The target was a DUF5615 domain-containing protein from Endozoicomonas. The site lay on its surface, across two helical stretches and the loops beside them, and the binder was a helical miniprotein of 93 residues. All structures and outcomes described here were computed rather than measured, so real binding may differ.

Target sequence: MMLLLDENLSPKLVARINNTYPGSLHVLHSKLDNSPDIEIWCYAKKHQMTIVTKDKDFLHYATQYGYPPKLVYLTTGNVKLAVIESILVENEAIIKSFIKRDEGVLKIG

Starting binder: MSEKEKRDWYLEQFLLIITYYVLEDTKDSKNKKFKEAYVEAKKKGEAAGEKAKKEDKSAEELQAELSAELNKFVKAMDELEEEEEKLNKLLNQ

Predicted complex (target, then binder):
């Protein structure tokens, strides 16, 4: 399962979660860091990636367009990289289960 | 995408990941050692890409090799950060 991390998350997370989520990317790695959110949405759909974000704008896209892509919405606020890393790694089973369910949004935090 | 296009894509992503990793760390005082770790990971990733082309490996096989190299890179970066922290602690005693 591949994650696409939005601009409000550190790009270092991709490498640090690689054991758990190999093939994951940040918007910088996909050259999407200056792209409108709709282009990021379409990229995740095309590449079968799950978006991980703190940005409510992606919740609006999930409501309007449904899934795919699926969305992991973080409600953690401004926390250290290590905290986000721990959340994603420790919730691997929950996130993988969510991918198989008939739901478009998983809120964590 | 063809297998060749998938291999090229995985290598490009690997290179961008390690590049942006090091760029976020360039504010630290030990820039040279972090750059050396980057150069080694880049060399290993590019060699894996060339080997995959010569041996006609699947894109999935290349991705697995690059994933292993990415884990080695993260470990090397963590070790360098630990060394820097120990040195700073000694200097501030």
């Amino acid at each position: 399962m591949m994650l696409l991390l939005d601009e409000n998350l550190s790009p270092k997370l991709v490498a640090r979660i690689n054991n758990t989520y190999p093939g994951s990317l940040h918007v910088l790695h996909s050259k999407l860091d200056n792209s409108p959110d709709i282009e990021i949405w379409c990229y995740a759909k095309k590449h079968q990636m799950t978006i991980v974000t703190k940005d409510k704008d992606f919740l609006h896209y999930a409501t309007q367009y449904g899934y795919p892509p699926k969305l992991v919405y973080l409600t953690t606020g401004n926390v250290k990289l290590a905290v986000i890393e721990s959340i994603l790694v420790e919730n691997e089973a929950i996130i993988k289960s969510f991918i198989k369910r008939d739901e478009g949004v998983l809120k964590i935090g | 995408m063809s297998e060749k296009e998938k291999r090229d894509w995985y290598l490009e992503q690997f290179l961008l990941i390690i590049t942006y990793y090091v760029l976020e760390d360039t504010k630290d005082s030990k820039n040279k050692k972090f750059k050396e770790a980057y150069v080694e990971a880049k060399k290993k990733g590019e060699a894996a890409g060339e080997k995959a082309k010569k041996e006609d490996k699947s894109a999935e096989e290349l991705q697995a090799e690059l994933s292993a190299e990415l884990n080695k890179f993260v470990k090397a970066m963590d070790e360098l950060e630990e060394e820097e922290e120990k040195l700073n602690k000694l200097l501030n005693q």

Initially, the binder's first helix laid I17 against the target's V14, A15 and H29, while Y20 met the target's L28. Its third helix placed L70 and V74 on the target's A15. Around this largely nonpolar center, acidic binder side chains paired with the target's K12, R16 and K31. Each variant was made from, and compared with, the best design so far, called the parent.

The first variant was I17T/E24D. Binder I17 occupied that central patch, and E24, further along the same helix, hydrogen-bonded to the target's S10 and rested on P11 and K12. The variant was predicted to bind much more weakly. Both new residues kept the same partners, so the contacts did not explain the drop. Smaller side chains may have fitted less snugly, but neither change could be blamed alone.

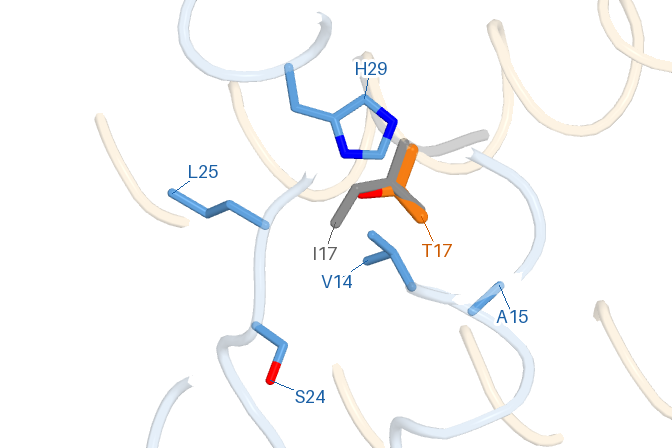
I17T near the target's V14, A15 and H29, with the old side chain in gray, the new one in orange and target residues in blue. Dashes in these pictures mark polar contacts in a single prediction; some don't hold up in repeat predictions, and the text doesn't count them.

V22L/K32D changed residues in the binder's first and second helices, neither in regular contact with the target. The result was a poorer predicted binder. The replacements also stayed clear of the target, leaving the cause unknown.

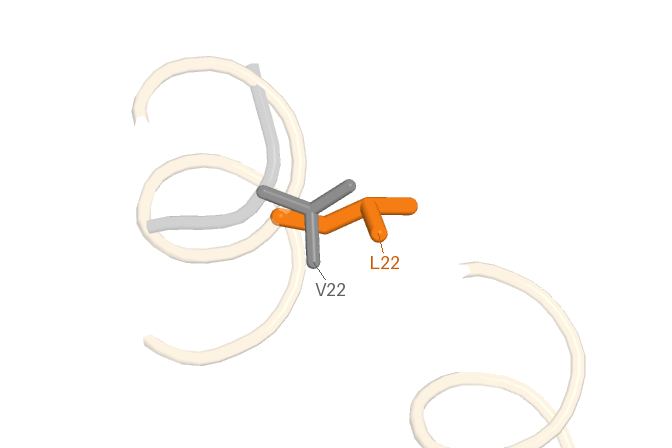
V22L, with no target residue near enough to be drawn.

In L16M/D78A, the changes fell on a first-helix leucine touching the target's H29 and a third-helix aspartate paired with its R16. This combination was expected to hurt. M16 still met H29, and binder W9 gained a hydrogen bond to the target's Y43, but R16 lost both its salt bridge and its hydrogen bond from binder Y21. Depriving that arginine of polar partners was a plausible cost.

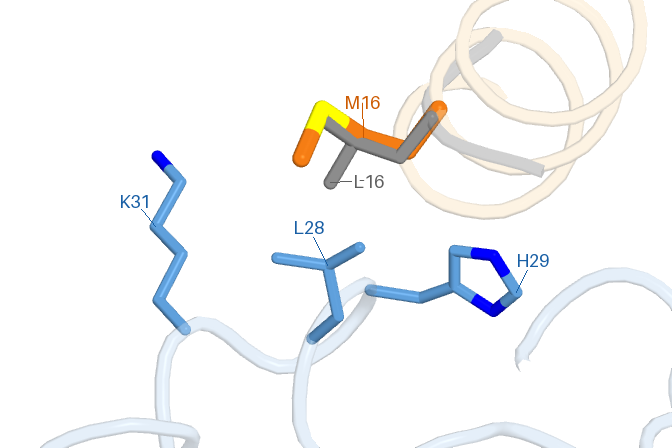
L16M beside the target's L28, H29 and K31.

Q13M/I17E/N71E altered the central isoleucine along with binder Q13, which lay on the target's L25, and binder N71, which hydrogen-bonded from the third helix to N18 and N19. Predicted binding was far weaker. M13 kept L25, but E17 held only V14 and E71 only N19. Burying a charged group beside nonpolar side chains is costly, which made E17 a likely contributor.

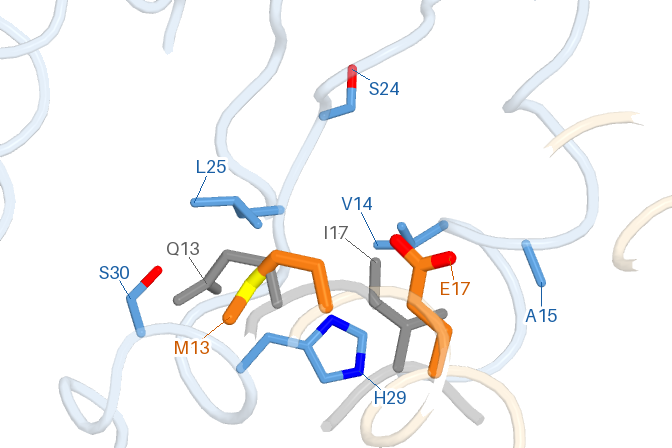
I17E and Q13M with the target's V14, A15, L25 and H29.

Next came Y21E/L70S. Binder Y21 had leaned on the target's K12 and A15 and hydrogen-bonded to R16, while L70 covered A15 and N18. The variant was predicted to bind worse. E21 retained only K12, and S70 just grazed N18. Both positions had let go of A15, suggesting that nonpolar cover there was worth more than an extra negative charge near the target's basic residues.

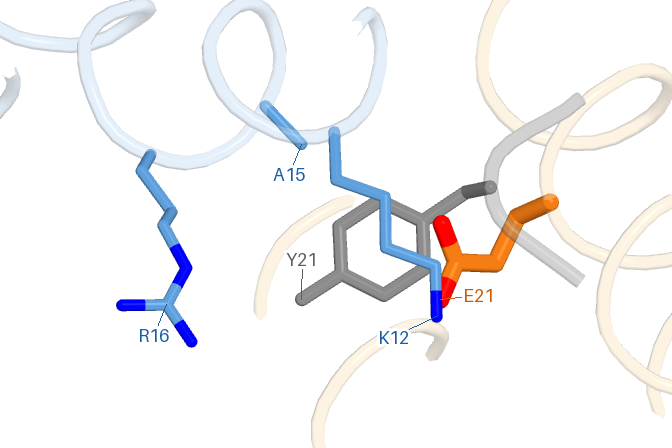
Y21E next to the target's K12, A15 and R16.

E24L/N71K replaced the binder's hydrogen-bonding partners for the target's S10 (from E24) and N18 and N19 (from N71). It was a much poorer predicted binder. No reliable placement on the target emerged, so new contacts could not be read. Leucine's side chain cannot form hydrogen bonds, and lysine brought positive charge toward an already basic helix; either might have mattered.

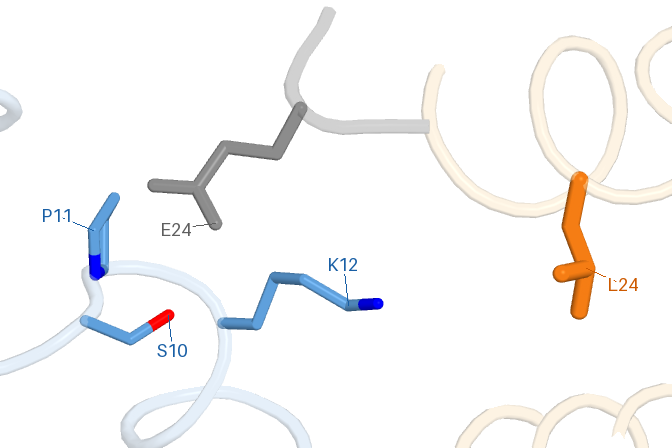
E24L, with the variant laid onto the parent's pose, near the target's S10, P11 and K12.

With D25A/N71S, the same asparagine changed alongside binder D25, a first-helix salt-bridge partner of the target's K12. The pair was expected to hurt binding. S71 preserved the hydrogen bonds to N18 and N19, whereas A25 made no lasting contact and binder E24 slipped off P11. The loss of a polar partner for K12 offered the simplest explanation.

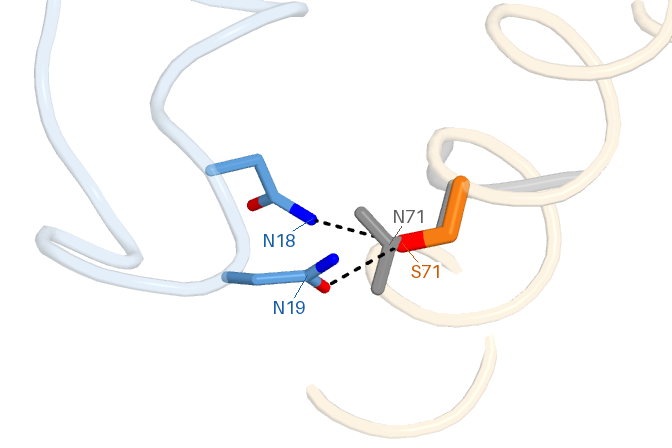
N71S alongside the target's N18 and N19.

I17V/N71L again involved the binder's contacts with the V14, A15 and H29 patch and with the target's neighboring asparagines. This variant was predicted to bind more weakly. V17 reached the same residues as isoleucine, but L71 only brushed N19, and a backbone hydrogen bond between binder S67 and the target's N18 disappeared. The exposed amides were probably better served by a polar neighbor.

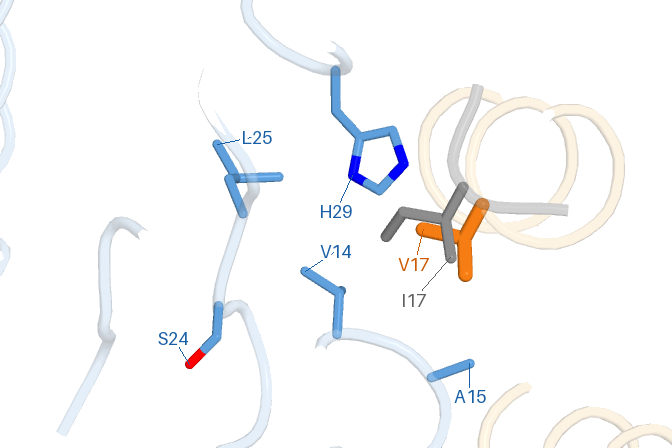
I17V among the target's V14, A15, S24, L25 and H29.

L16I/E81S changed the binder leucine on the target's H29 and a third-helix glutamate that lightly touched K12. The outcome was a poorer predicted binder. I16 stayed on H29, S81 fell out of contact, and binder E12 lost its salt bridge to the target's K31. Isoleucine's branching close to the backbone, or the reduced negative charge near K12, could have been responsible.

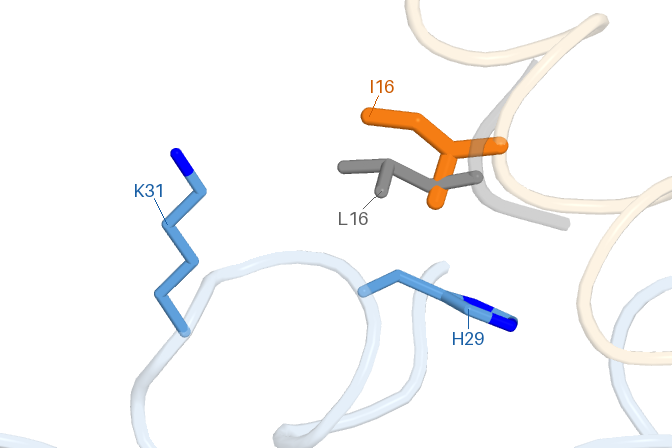
L16I close to the target's H29 and K31.

W9Y/I17T paired two first-helix changes, at the tryptophan lying on the target's L25 and the isoleucine on V14, A15 and H29. The variant was predicted to bind more tightly and became the parent. Y9 only skimmed L25, and T17 kept V14 and A15. Elsewhere, binder Y20 gained the target's P11, V74 reached R16, and E81 formed a salt bridge with K12, while packing on H29 loosened and the K31 bridge was lost.

Smaller side chains may have let the binder settle toward the target helix carrying K12 and R16, although some of these gains had also appeared in poorer variants. Since I17T had fared badly alongside E24D, the accompanying change evidently mattered.

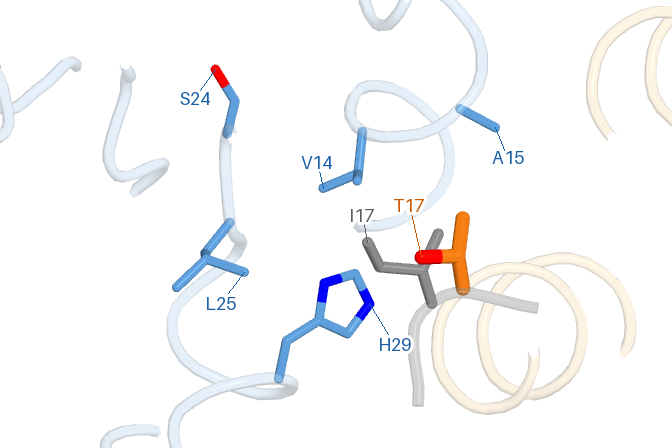
I17T facing the target's V14, A15, S24, L25 and H29.

On the new parent, D28E/E46L altered a binder loop residue and a second-helix residue, both off the interface. These changes were expected to hurt. Neither replacement reached the target, yet binder Y20 lost its contact with P11. Any effect was presumably indirect.

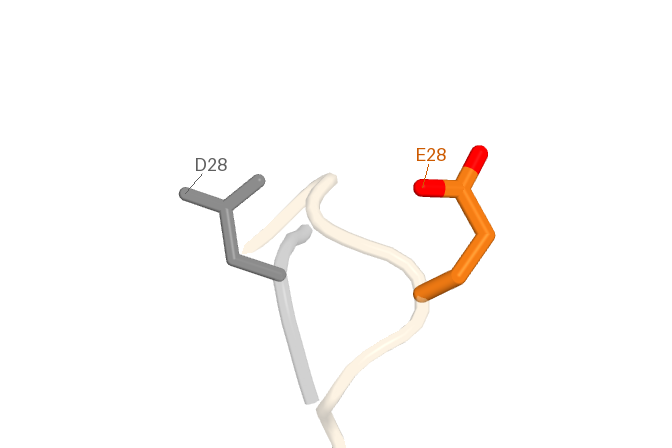
D28E, with the parent laid onto the variant's pose and no target residue close enough to draw.

L16E/D78P replaced a binder leucine now only glancing off the target's H29 and the aspartate bridging to R16. The variant was predicted to bind far worse, and its position on the target was too uncertain to interpret. Proline lacks the backbone hydrogen that a helix relies on, so it may have distorted the third helix as well as removing the charge pair. The share due to L16E was unknown.

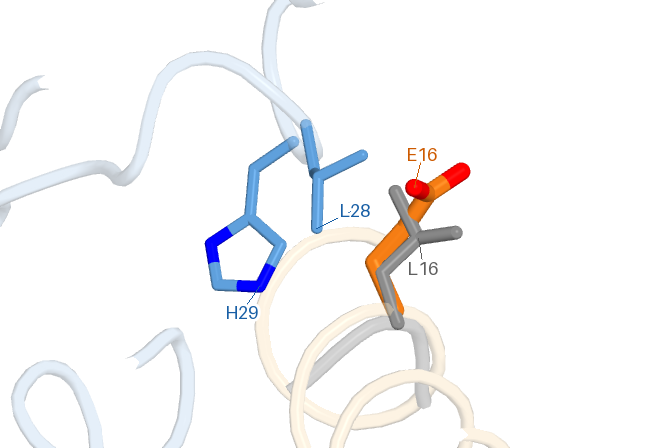
L16E, with the variant superimposed on the parent's pose, near the target's L28 and H29.

Q13R/D25S/A76S followed. In the parent, Q13 made only light contact with the target's L25 and H29, D25 paired with K12, and third-helix A76 had no regular partner. Together the changes were expected to help, and all were carried forward. R13 lay along the target's G23 and L25 and hydrogen-bonded to N18 and the backbone of S24. Binder S25 held K12 through a hydrogen bond, and T17 gained one to H29. Arginine's longer reach into the target's loop seemed the likeliest benefit, though it was not tested alone.

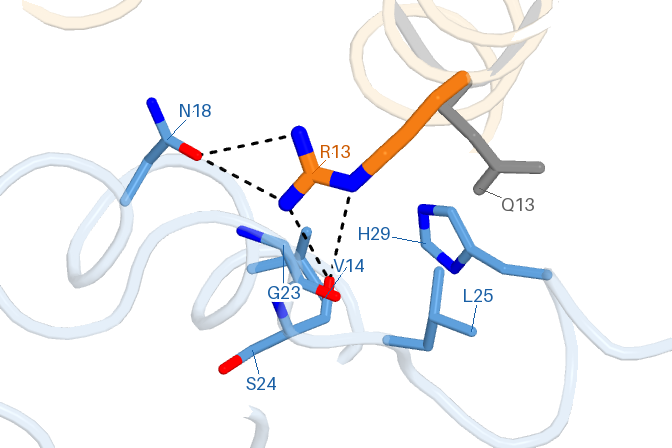
Q13R with the target's N18, G23, S24 and L25.

R13W/L70V exchanged that loop-contacting arginine and the third-helix leucine on the target's A15 and N18. This gave a better predicted binder, which became the parent. W13 rested against V14 and N18 while keeping a hydrogen bond to the S24 backbone. V70 retained A15, and binder L16 settled back onto H29. Tryptophan offers both a broad nonpolar face and a hydrogen-bond donor, which may have suited this junction of helix and loop. The smaller valine may have made room for it near N18, but the two effects could not be separated.

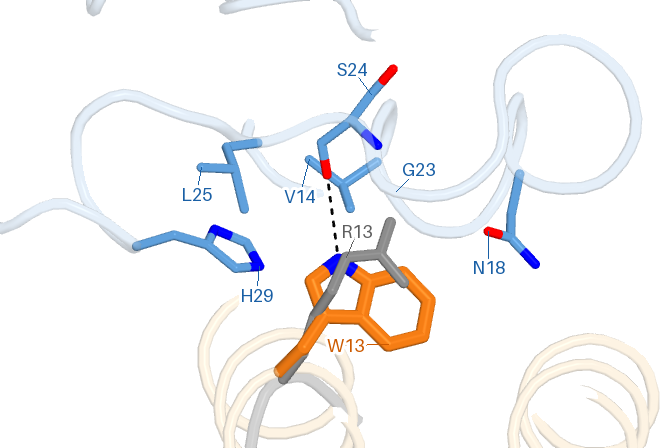
R13W amid the target's V14, N18, G23 and S24.

T17K/K33D changed the binder threonine that touched V14 and A15 and hydrogen-bonded to H29, plus a second-helix lysine away from the target. Binding was predicted to be much weaker. K17 still met V14 and A15 and found hydrogen bonds to N18 and the S24 backbone, but binder W13 lost V14 and Y20 lost P11. The long, charged side chain probably crowded the center at a cost its new bonds could not repay.

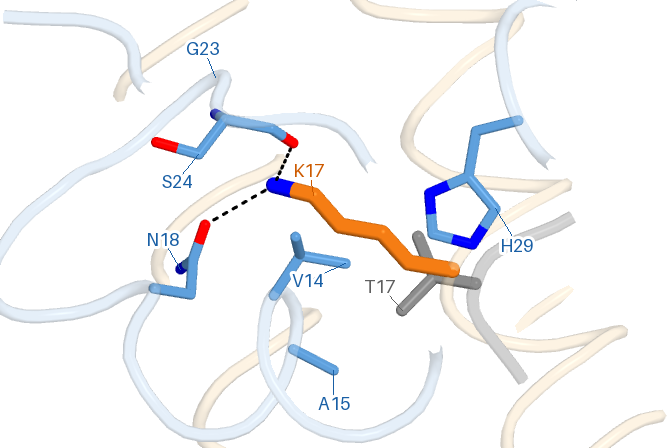
T17K beside the target's V14, A15, N18 and S24.

In S25T/S67N, two binder serines changed: S25, hydrogen-bonded to the target's K12, and third-helix S67, bonded to N18. Predicted binding was essentially unchanged, and the parent was kept. N67 maintained the bond to N18, while T25 made only faint contact with K12. These positions appeared to allow some exchange among small polar side chains.

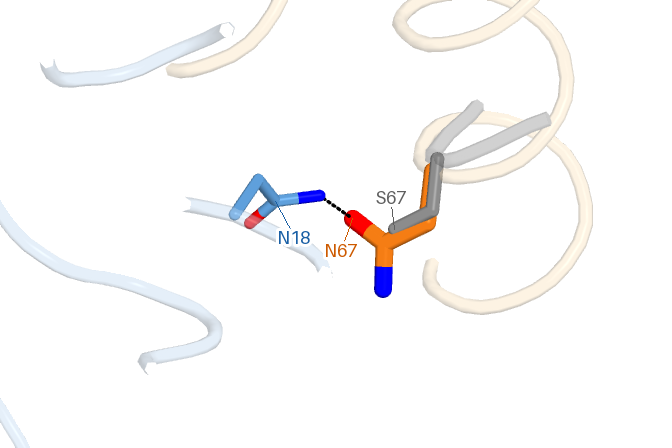
S67N next to the target's N18.

T17K/E50K combined a change at the threonine on the target's V14, A15 and H29 with one at a second-helix glutamate outside the interface. The variant was a far poorer predicted binder. K17 touched V14 and bonded to the S24 backbone, while binder W13 gave up V14, N18 and S24 and moved onto L25. With large drops alongside two different distant changes, lysine at position 17 was the probable cause.

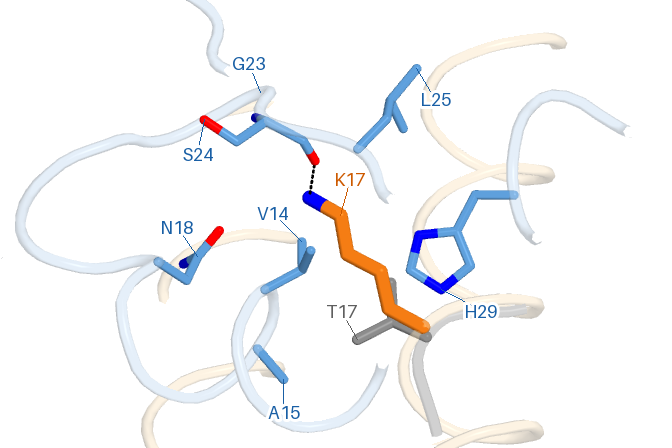
T17K surrounded by the target's V14, N18, S24, L25 and H29.

The best design overall came from the R13W/L70V variant. It carried W9Y/Q13W/I17T/D25S/L70V/A76S relative to the starting binder and was predicted to bind much more tightly.

Final binder: MSEKEKRDYYLEWFLLTITYYVLESTKDSKNKKFKEAYVEAKKKGEAAGEKAKKEDKSAEELQAELSAEVNKFVKSMDELEEEEEKLNKLLNQ

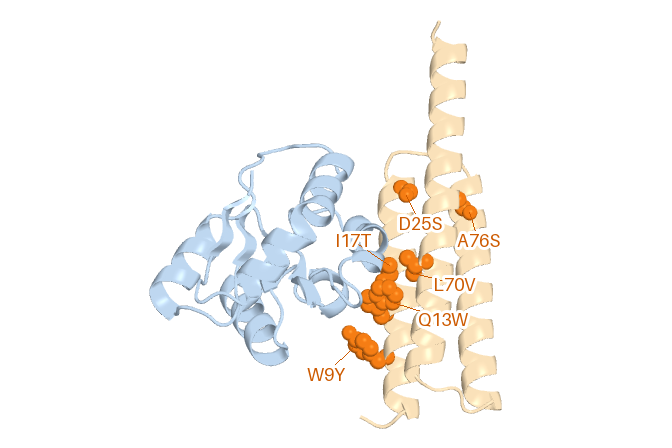
The whole final complex, with the target in pale blue, the binder in pale orange and side chains that differ from the start as orange spheres.

Because changes always came in groups, preferences at single positions remained inferences. At the center, the predictions favored a compact, uncharged residue at binder position 17 against the target's V14 and A15, with threonine also able to bond to H29. Beside it, they favored a large side chain at position 13 that could donate a hydrogen bond to the target's S24 backbone, with tryptophan doing best in combination with V70. Binder L16, Y20, Y21, V70 and V74 supplied the surrounding nonpolar and aromatic cover for the target's P11, A15, L28 and H29.

At the rim, the predictions favored acidic or hydrogen-bonding partners: binder E24, S25 and E81 around the target's K12, D78 and Y21 for its R16, and small polar residues at 67 and 71 for its N18 and N19. They disfavored variants that put either charge at position 17, placed proline in the third helix, uncovered the target's A15, or stripped the polar side chains from binder positions 24, 25, 71 or 78.